How do you get a small helical protein to grip a surface that is part helix, part strand and part loop? That is the problem posed by our target, a bacterial YCII-related domain-containing protein. Its site mixes methionines and aromatic rings with glycines, prolines and some polar and charged side chains, so a partner has to match both an uneven shape and uneven chemistry.

Here is the target: MAQFIFTYHGGRKPESPEEGERMMQEWQHWAAGLGPALINPGNPVGITKVLTAEGPSDLPSPHPIMGFSILEAEDMDQALQLLGGCPHFQLGGTLEISEMMEMPS

And here is our starting minibinder, 90 residues long: SEMEDYIRRLLRILKKIPEKMDPDVLPSAMPAIAGAIQIIKIAKSDEQLEAVARLAYRWMKRYGDPEDPDVRELLEVLERLIEKLERRRR

Folding the sequences together gives this model.
Amino acid sequence: MAQFIFTYHGGRKPESPEEGERMMQEWQHWAAGLGPALINPGNPVGITKVLTAEGPSDLPSPHPIMGFSILEAEDMDQALQLLGGCPHFQLGGTLEISEMMEMPS
Amino acid sequence: SEMEDYIRRLLRILKKIPEKMDPDVLPSAMPAIAGAIQIIKIAKSDEQLEAVARLAYRWMKRYGDPEDPDVRELLEVLERLIEKLERRRR
Repeated sequence: MAQFIFTYHGGRKPESPEEGERMMQEWQHWAAGLGPALINPGNPVGITKVLTAEGPSDLPSPHPIMGFSILEAEDMDQALQLLGGCPHFQLGGTLEISEMMEMPS
Repeated sequence: SEMEDYIRRLLRILKKIPEKMDPDVLPSAMPAIAGAIQIIKIAKSDEQLEAVARLAYRWMKRYGDPEDPDVRELLEVLERLIEKLERRRR
């Protein structure tokens, strides 16, 4: 088993209270499908800044994250399969998935 | 069981959070709220329940309207729940 960080990118906001309720139900259904593979509940992420050796950049991040979570899966193929159908896609967003490397203790 | 009672109480709280959270934050927080609901549904330990309760407390403290009496009540309920869960773990 390995752990994977996945990050939410882009996506629009729900445009009505009714869409918001529907999306919340879809998020709950999707999270239930992840089951015990979901390691933490995730966190929303606010503004992203880019810091360089010269200090804060005037250019925004090209792909700021909107939130993240951690998933446990056998490998990347299973992680991608588990993350399929994410409600974020319906809002025009994407996910990025990275395997978390273990460090020797 | 007592664990099932705490799960039920936390589920009720988590399902109210979307109604009381700052609407500018809520869209970004939906996955995390859904994840928290899933985690407590299958929780095996008081530690998992306490962690989710503390997260819910921080969400309401930071993103709830402090002038809303319902938000104040949720914070008080969460404080008492956290205290009970802490005592059970020790």

Every structure and effect I describe is a computed prediction, untested at the bench. Replacements are always in the binder, and we compare each variant with the parent sequence, meaning the best design so far. At the outset, the binder's second helix makes nearly all the contact, with a little help from its third.

## Variant 1: positions 31, 32 and 39

What Pro31Ile + Ala32Phe + Ile39Glu does to predicted binding is reduce it sharply. In the parent, Pro31 rests against the target's Tyr8 and Trp27, Ala32 against its Gly42, and Ile39 against its Asn40 and Pro41. The variant cannot be placed reliably on the target. Added bulk or the new charge could be responsible, but we cannot separate them.

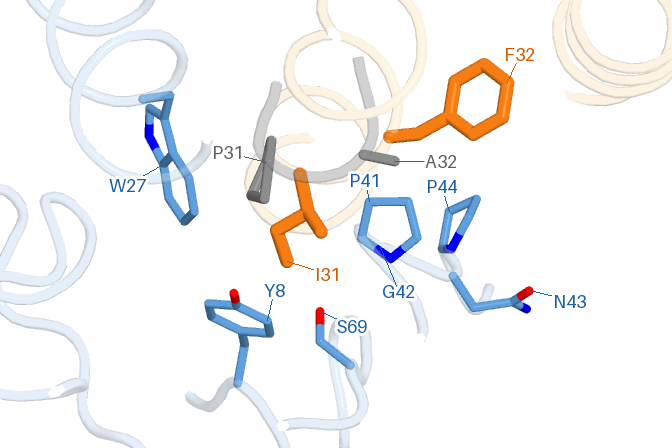
Pro31Ile and Ala32Phe near target Tyr8, Trp27 and Gly42, with old side chains in gray, new ones in orange and target residues in blue. In every panel, a dashed line is a polar contact in that particular model; a bond that most other predictions lack is treated as absent in the text.

## Variant 2: position 34

The expected effect of Ala34Leu on affinity is severely detrimental. Ala34, midway along the second helix, sets its methyl group against the target's Trp27 and Gln28. With leucine, no convincing complex emerges. I infer that the two helices approach too closely here to admit a longer side chain.

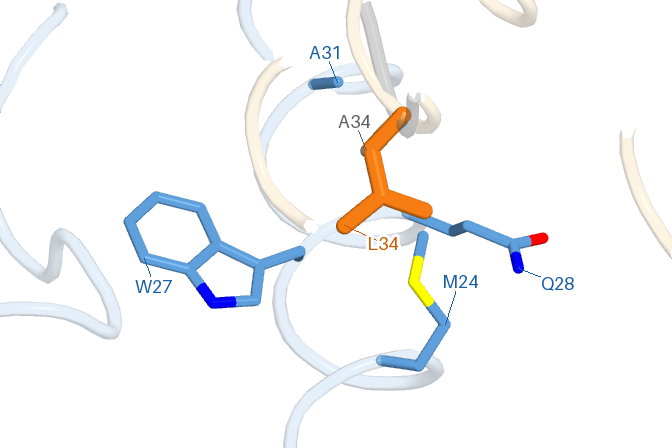
Ala34Leu, overlaid on the parent's pose, with target Met24, Trp27, Gln28 and Ala31.

## Variant 3: position 34

Ala34Phe leaves the binder's modelled hold on the target far looser. An aromatic ring could in principle stack on the target's Trp27, but stacking needs room. The alanine's snug fit gives way to an uncertain placement, which again suggests crowding.

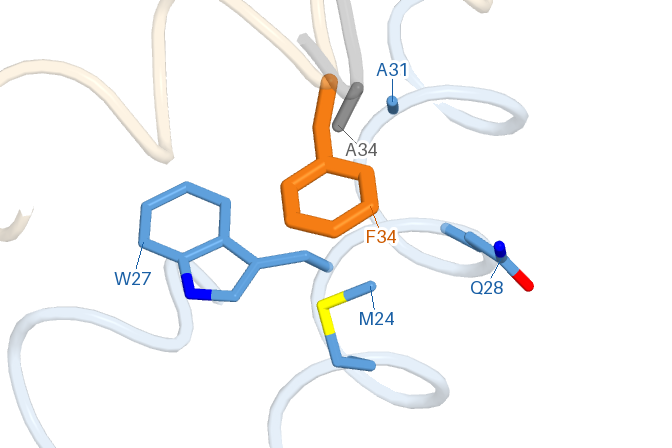
Ala34Phe beside target Trp27 and Gln28.

## Variant 4: position 24

Against the parent sequence, Asp24Tyr is predicted to lose heavily on binding. Asp24, early in the second helix, forms a salt bridge with the target's Lys13. Tyrosine is neutral and much larger, and the variant finds no dependable binding position. The lost charge, the extra size or both may matter.

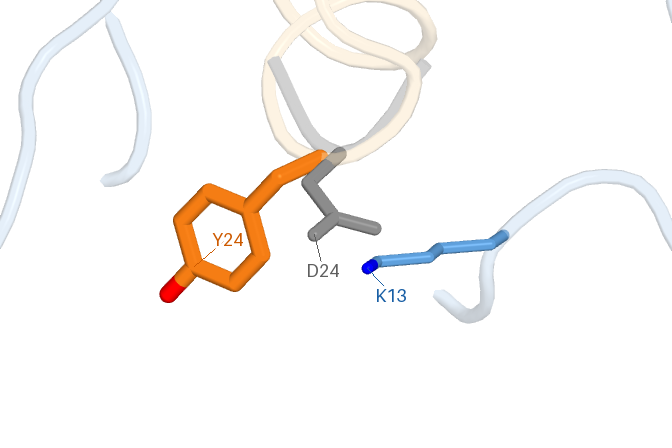
Asp24Tyr, overlaid on the parent's pose, with target Lys13.

## Variant 5: positions 34, 35 and 39

Computed binding after Ala34Ile + Gly35Val + Ile39Trp is much weaker. The parent's Gly35 just grazes the target's Ala31, Leu38 and Pro41, between the contacts made by the binder's Ala34 and Ile39. All three replacements add bulk to this face, and the complex is no longer well defined. Position 34 is a suspect, though not an isolated one.

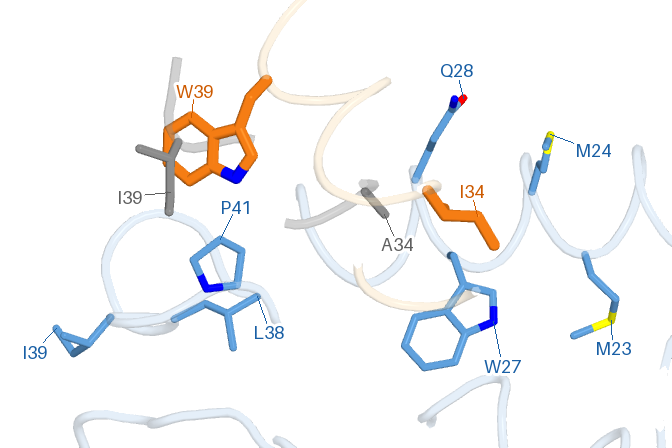
Ala34Ile and Ile39Trp with target Trp27, Gln28, Leu38 and Pro41.

## Variant 6: position 38

My expectation from the modelling is that Gln38Leu weakens binding. Leucine touches the same target residues as glutamine, Ala31 and Ala32, so the local contacts do not explain it. Elsewhere, binder Trp59 gains target Pro44, but binder Pro27 leaves target Lys13 and Pro14, and binder Met30 leaves target Gly20. Perhaps the whole helix settles differently.

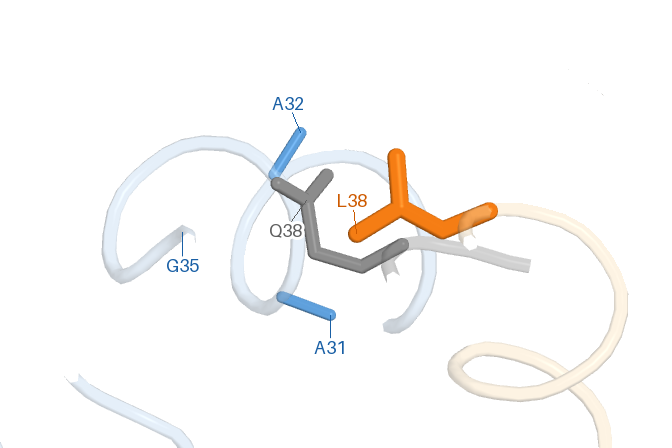
Gln38Leu facing target Ala31, Ala32 and Gly35.

## Variant 7: position 30

What Met30Phe does in the prediction is reduce binding. Methionine lies against the target's Gly20, Met24 and Trp27; phenylalanine keeps the latter two and trades Gly20 for Pro14 and Met23. The binder's Leu26 and Ser28 gain contacts, while its Pro27, Ala29 and Gln38 give some up. A rigid ring may force adjustments that flexible methionine avoids.

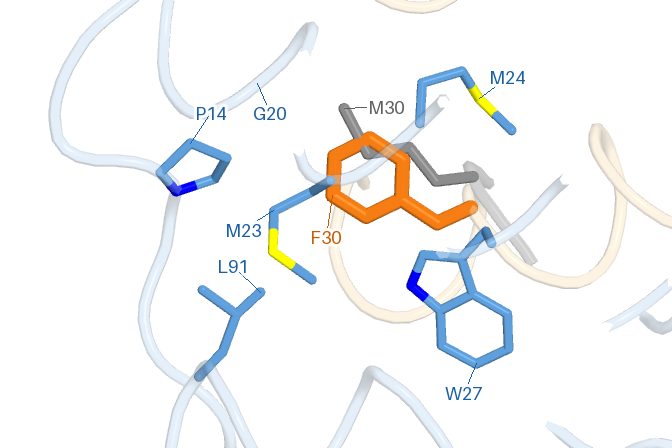
Met30Phe among target Pro14, Met23, Met24 and Trp27.

## Variant 8: position 27

Pro27Tyr leaves the predicted hold on the target tighter. Proline reaches only the target's Lys13 and Pro14. Tyrosine lies along that loop from Gly11 to Pro14, reaches target Met66, and hydrogen-bonds to the backbone of target Gly10 and Gly11. The ring appears to fill space that proline leaves empty. Other contacts shift too, with binder Pro18 meeting target Met24 and binder Trp59 meeting target Pro44. This variant becomes the parent sequence.

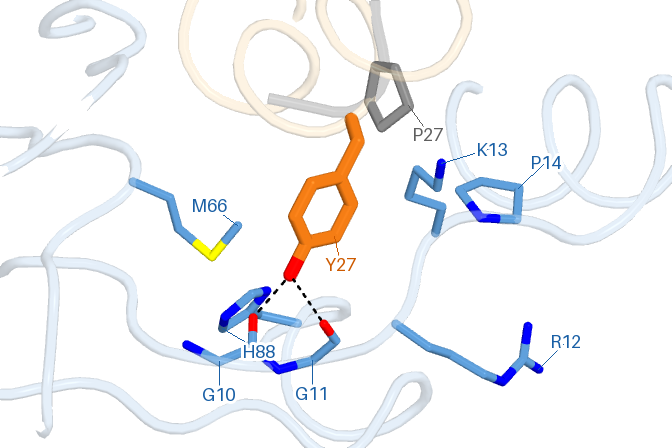
Pro27Tyr with target Gly10 through Pro14, Met66 and His88.

## Variant 9: position 24

Against the new parent, Asp24Glu likely ties on predicted binding. Glutamate keeps the salt bridge to the target's Lys13, although close packing against that lysine falls away. Set beside the tyrosine result, this suggests that the negative charge matters more than its exact reach. We keep Asp24.

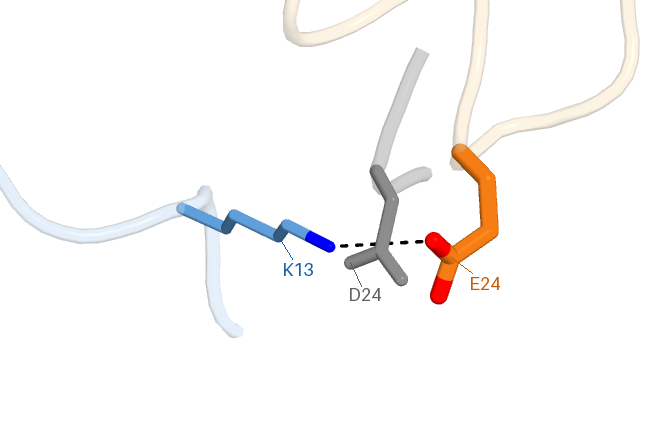
Asp24Glu next to target Lys13.

## Variant 10: position 31

Modelled binding after Pro31Leu is far weaker. Proline's compact ring nestles against the target's Tyr8 and Trp27, a familiar pairing of proline with aromatics. With leucine, there is no trustworthy arrangement to inspect. Being hydrophobic seems insufficient here; proline's shape, or its influence on the helix, may be what counts.

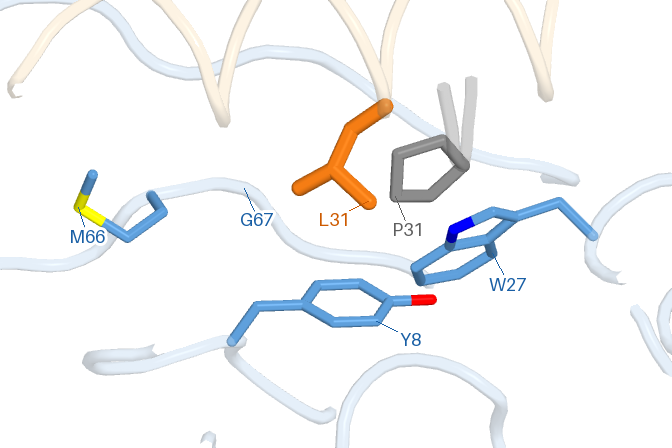
Pro31Leu with target Tyr8, Trp27 and Met66.

## Variant 11: position 39

I expect from the calculation that Ile39Val weakens binding. Isoleucine leans on the target's Asn40 and Pro41, whereas valine, one carbon smaller, only brushes Pro41. Binder Ala32 regains target Gly42, but that apparently does not make up for the shorter reach.

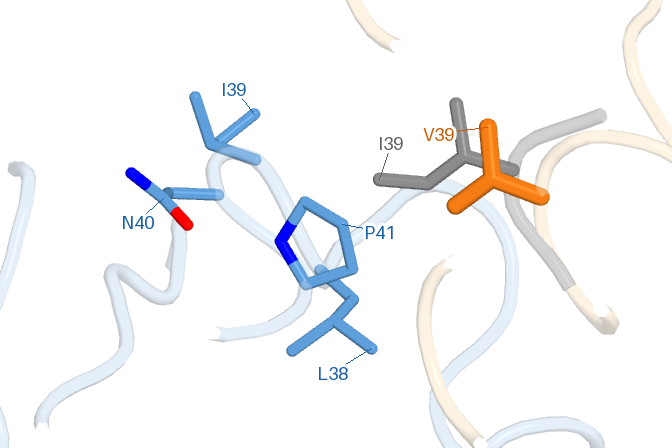
Ile39Val beside target Leu38 through Pro41.

## Variant 12: positions 27, 29 and 55

The predicted effect of Tyr27Phe + Ala29Leu + Leu55Ile on affinity is beneficial. Phe27 gives up tyrosine's hydrogen bonds, but keeps its packing and extends it to the target's His88 and Leu91. Leu29 offers a larger nonpolar surface to target Pro44, which alanine already touches. On the third helix, Ile55 turns a glancing contact with target Pro41 into a firm one, and binder Val52 joins it.

No single replacement can take the credit, though the hydroxyl at position 27 looks dispensable in this combination. All three go into the parent sequence.

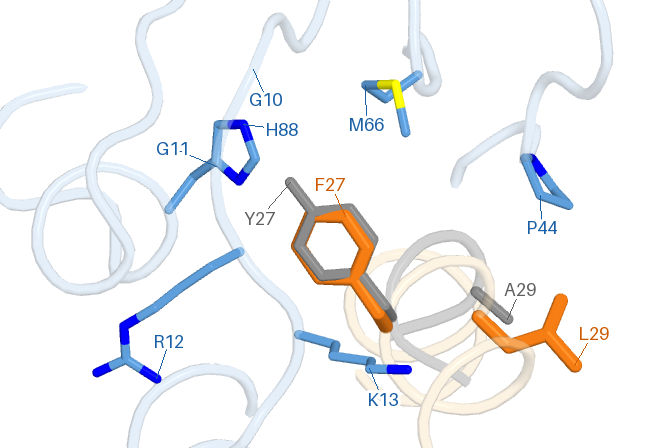
Tyr27Phe and Ala29Leu with target Gly10 through Lys13, Pro44, Met66 and His88.

## Variant 13: positions 27, 30 and 59

Phe27Pro + Met30Leu + Trp59Phe leaves the computed grip much looser. Proline makes no lasting contact where the ring had a broad footprint. Leu30 retains the target's Met24 and Trp27 but misses its Pro14 and Met23, while Phe59 still meets its Pro44. A new hydrogen bond from binder Ser28 to the backbone of target Met66 does not rescue the variant. I suspect the lost ring, given Pro27Tyr, but the other replacements may contribute.

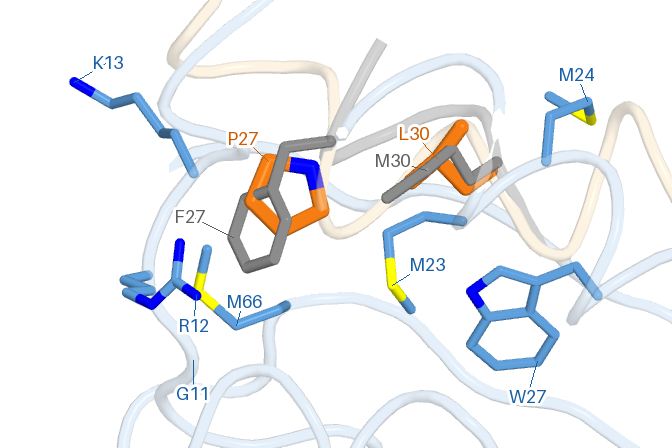
Phe27Pro and Met30Leu with target Gly11 through Lys13, Met23, Met24, Trp27 and Met66.

## Variant 14: position 36

Against the parent sequence, Ala36Ser likely wins on modelled binding. Both alanine and serine, here on the second helix, merely skim the target's Pro41, and nothing is gained or lost elsewhere. The contacts do not explain this improvement. Ser36 is carried forward.

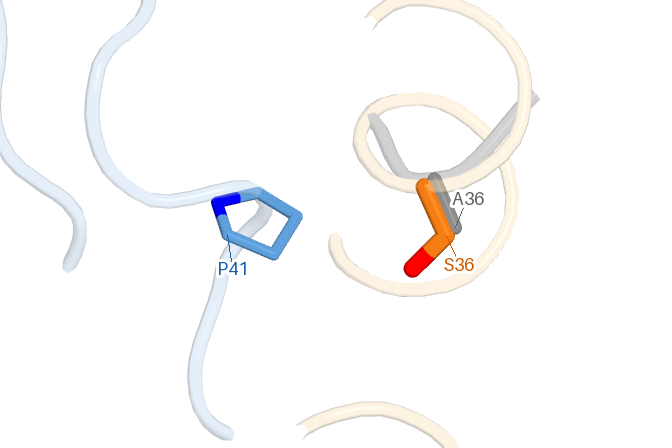
Ala36Ser near target Pro41.

## Variant 15: positions 32, 59 and 63

Predicted binding after Ala32Asn + Trp59Phe + Tyr63Arg is much weaker. Where alanine lightly touches the target loop, Asn32 hydrogen-bonds to the backbone of target Gly42 and contacts its Pro44. Phe59 stays on that proline, but Arg63 loses tyrosine's contact with it, and the binder's Val52 and Ile55 come away from target Pro41. The third helix seems to lose much of its seating.

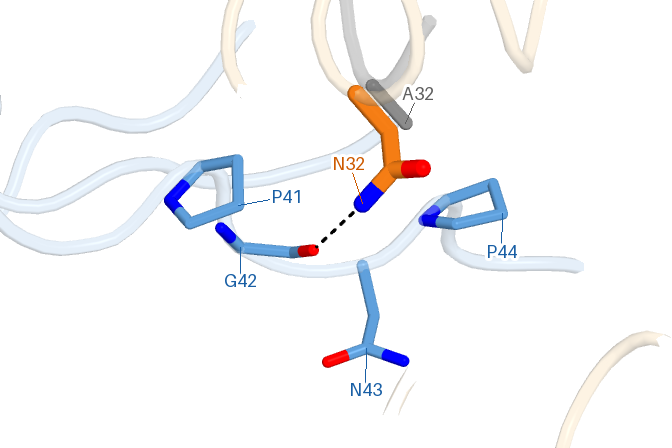
Ala32Asn with target Pro41 through Pro44.

## Variant 16: position 34

My reading of the prediction is that Ala34Met greatly weakens binding. Methionine can bend around obstacles, yet putting it in alanine's place against the target's Trp27 and Gln28 leaves no credible complex. Flexibility apparently cannot compensate for volume.

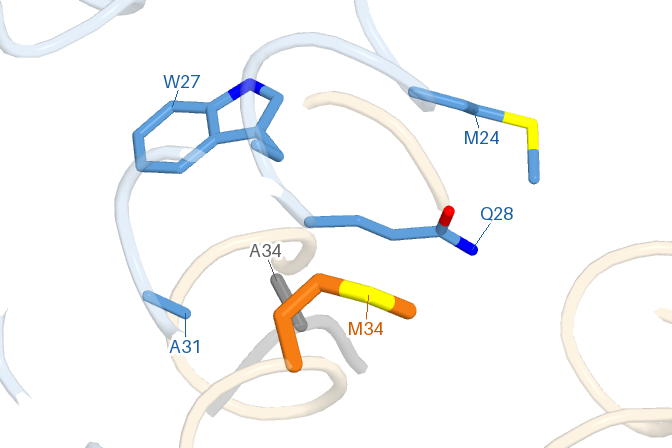
Ala34Met facing target Met24, Trp27, Gln28 and Ala31.

## Variant 17: position 32

What Ala32Asn alone does to computed binding is reduce it. The hydrogen bond to target Gly42 and the contact with target Pro44 appear again, but binder Tyr63 loses that proline. Asparagine may displace its neighbour, and a buried amide must also pay for shedding water. The loss is smaller than in variant 15, suggesting that the third-helix replacements there, taken together, add harm.

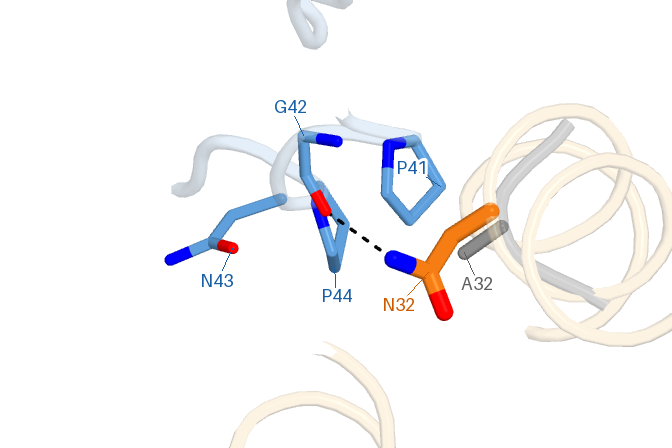
Ala32Asn beside target Pro41, Gly42, Asn43 and Pro44.

## Variant 18: positions 23, 31 and 34

The expected effect of Pro23Leu + Pro31Met + Ala34Val on affinity is strongly detrimental. The parent's Pro23 has only marginal contact with the target's Lys13 and Pro14, whereas its Pro31 and Ala34 both sit against target Trp27. The variant has no reliable docking position. Disturbing that closely fitted pair is a plausible cause, though we cannot apportion blame.

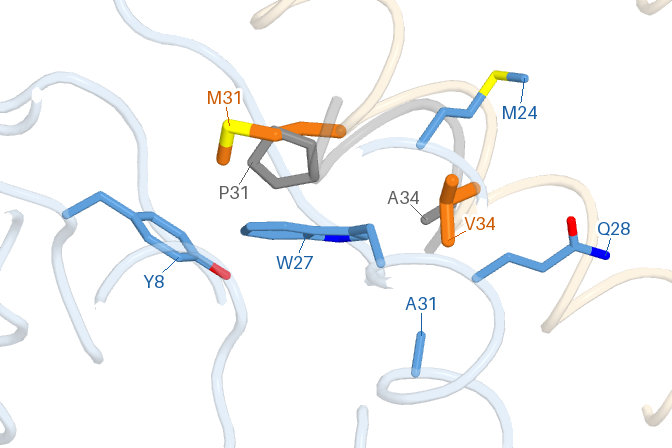
Ala34Val and Pro31Met with target Tyr8, Trp27 and Gln28.

## Variant 19: position 34

Ala34Trp leaves the predicted hold far looser. The largest side chain replaces a methyl group beside the target's Trp27 and Gln28, and the binder's placement becomes uncertain. As with leucine, phenylalanine and methionine, lack of room is the simplest inference.

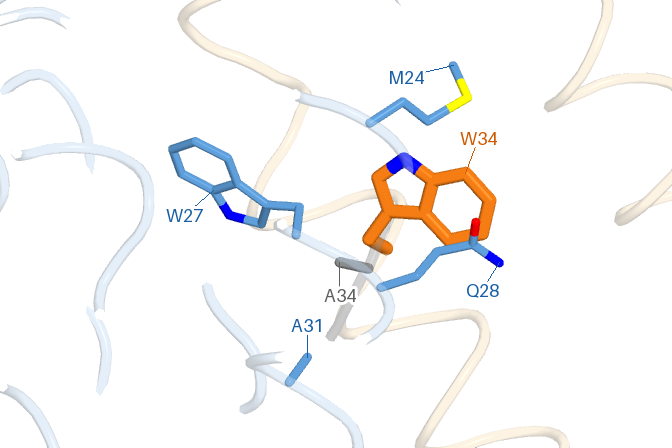
Ala34Trp with target Met24, Trp27, Gln28 and Ala31.

## What this target asks of a binder

The best design overall is variant 14, which carries Pro27Phe + Ala29Leu + Ala36Ser + Leu55Ile relative to the start. It is predicted to bind far better than the starting design, and its interface is modelled with confidence.

Here is its sequence: SEMEDYIRRLLRILKKIPEKMDPDVLFSLMPAIAGSIQIIKIAKSDEQLEAVARIAYRWMKRYGDPEDPDVRELLEVLERLIEKLERRRR

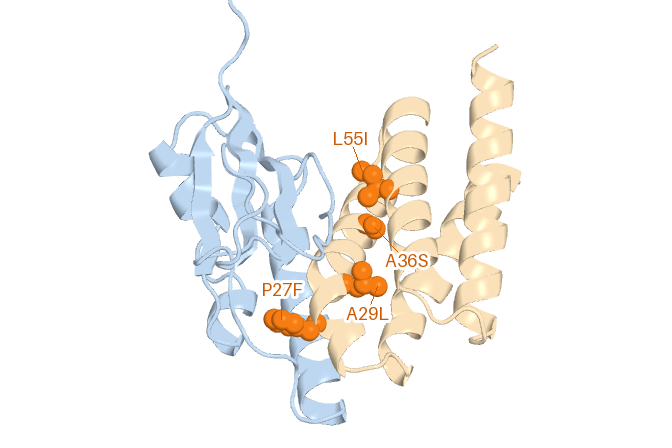
The whole final complex, with the target in pale blue, the binder in pale orange and side chains that differ from the start as orange spheres.

The predictions favor a second helix that is large where there seems to be room and compact where the fit is close. At binder position 27, they favor an aromatic ring spanning the target's Gly11 to Pro14 loop and reaching its Met66, His88 and Leu91. Around target Trp27, they favor a flexible methionine at binder position 30, proline at 31 and alanine at 34. An acidic residue at 24, either aspartate or glutamate, pairs with target Lys13. Further along the binder, serine is preferred to alanine at 36 and glutamine to leucine at 38, for reasons that remain unclear.

The target's Pro41 and Pro44 provide another anchorage. In the favored design, the binder's Ile39, Val52 and Ile55 cover the first, and its Leu29, Trp59 and Tyr63 cover the second.

The predictions argue against enlarging binder position 34, replacing Pro31, exchanging the acid at 24 for a bulky neutral residue, or shortening Ile39. They also caution against buying a hydrogen bond at position 32 at the expense of the nonpolar packing around it.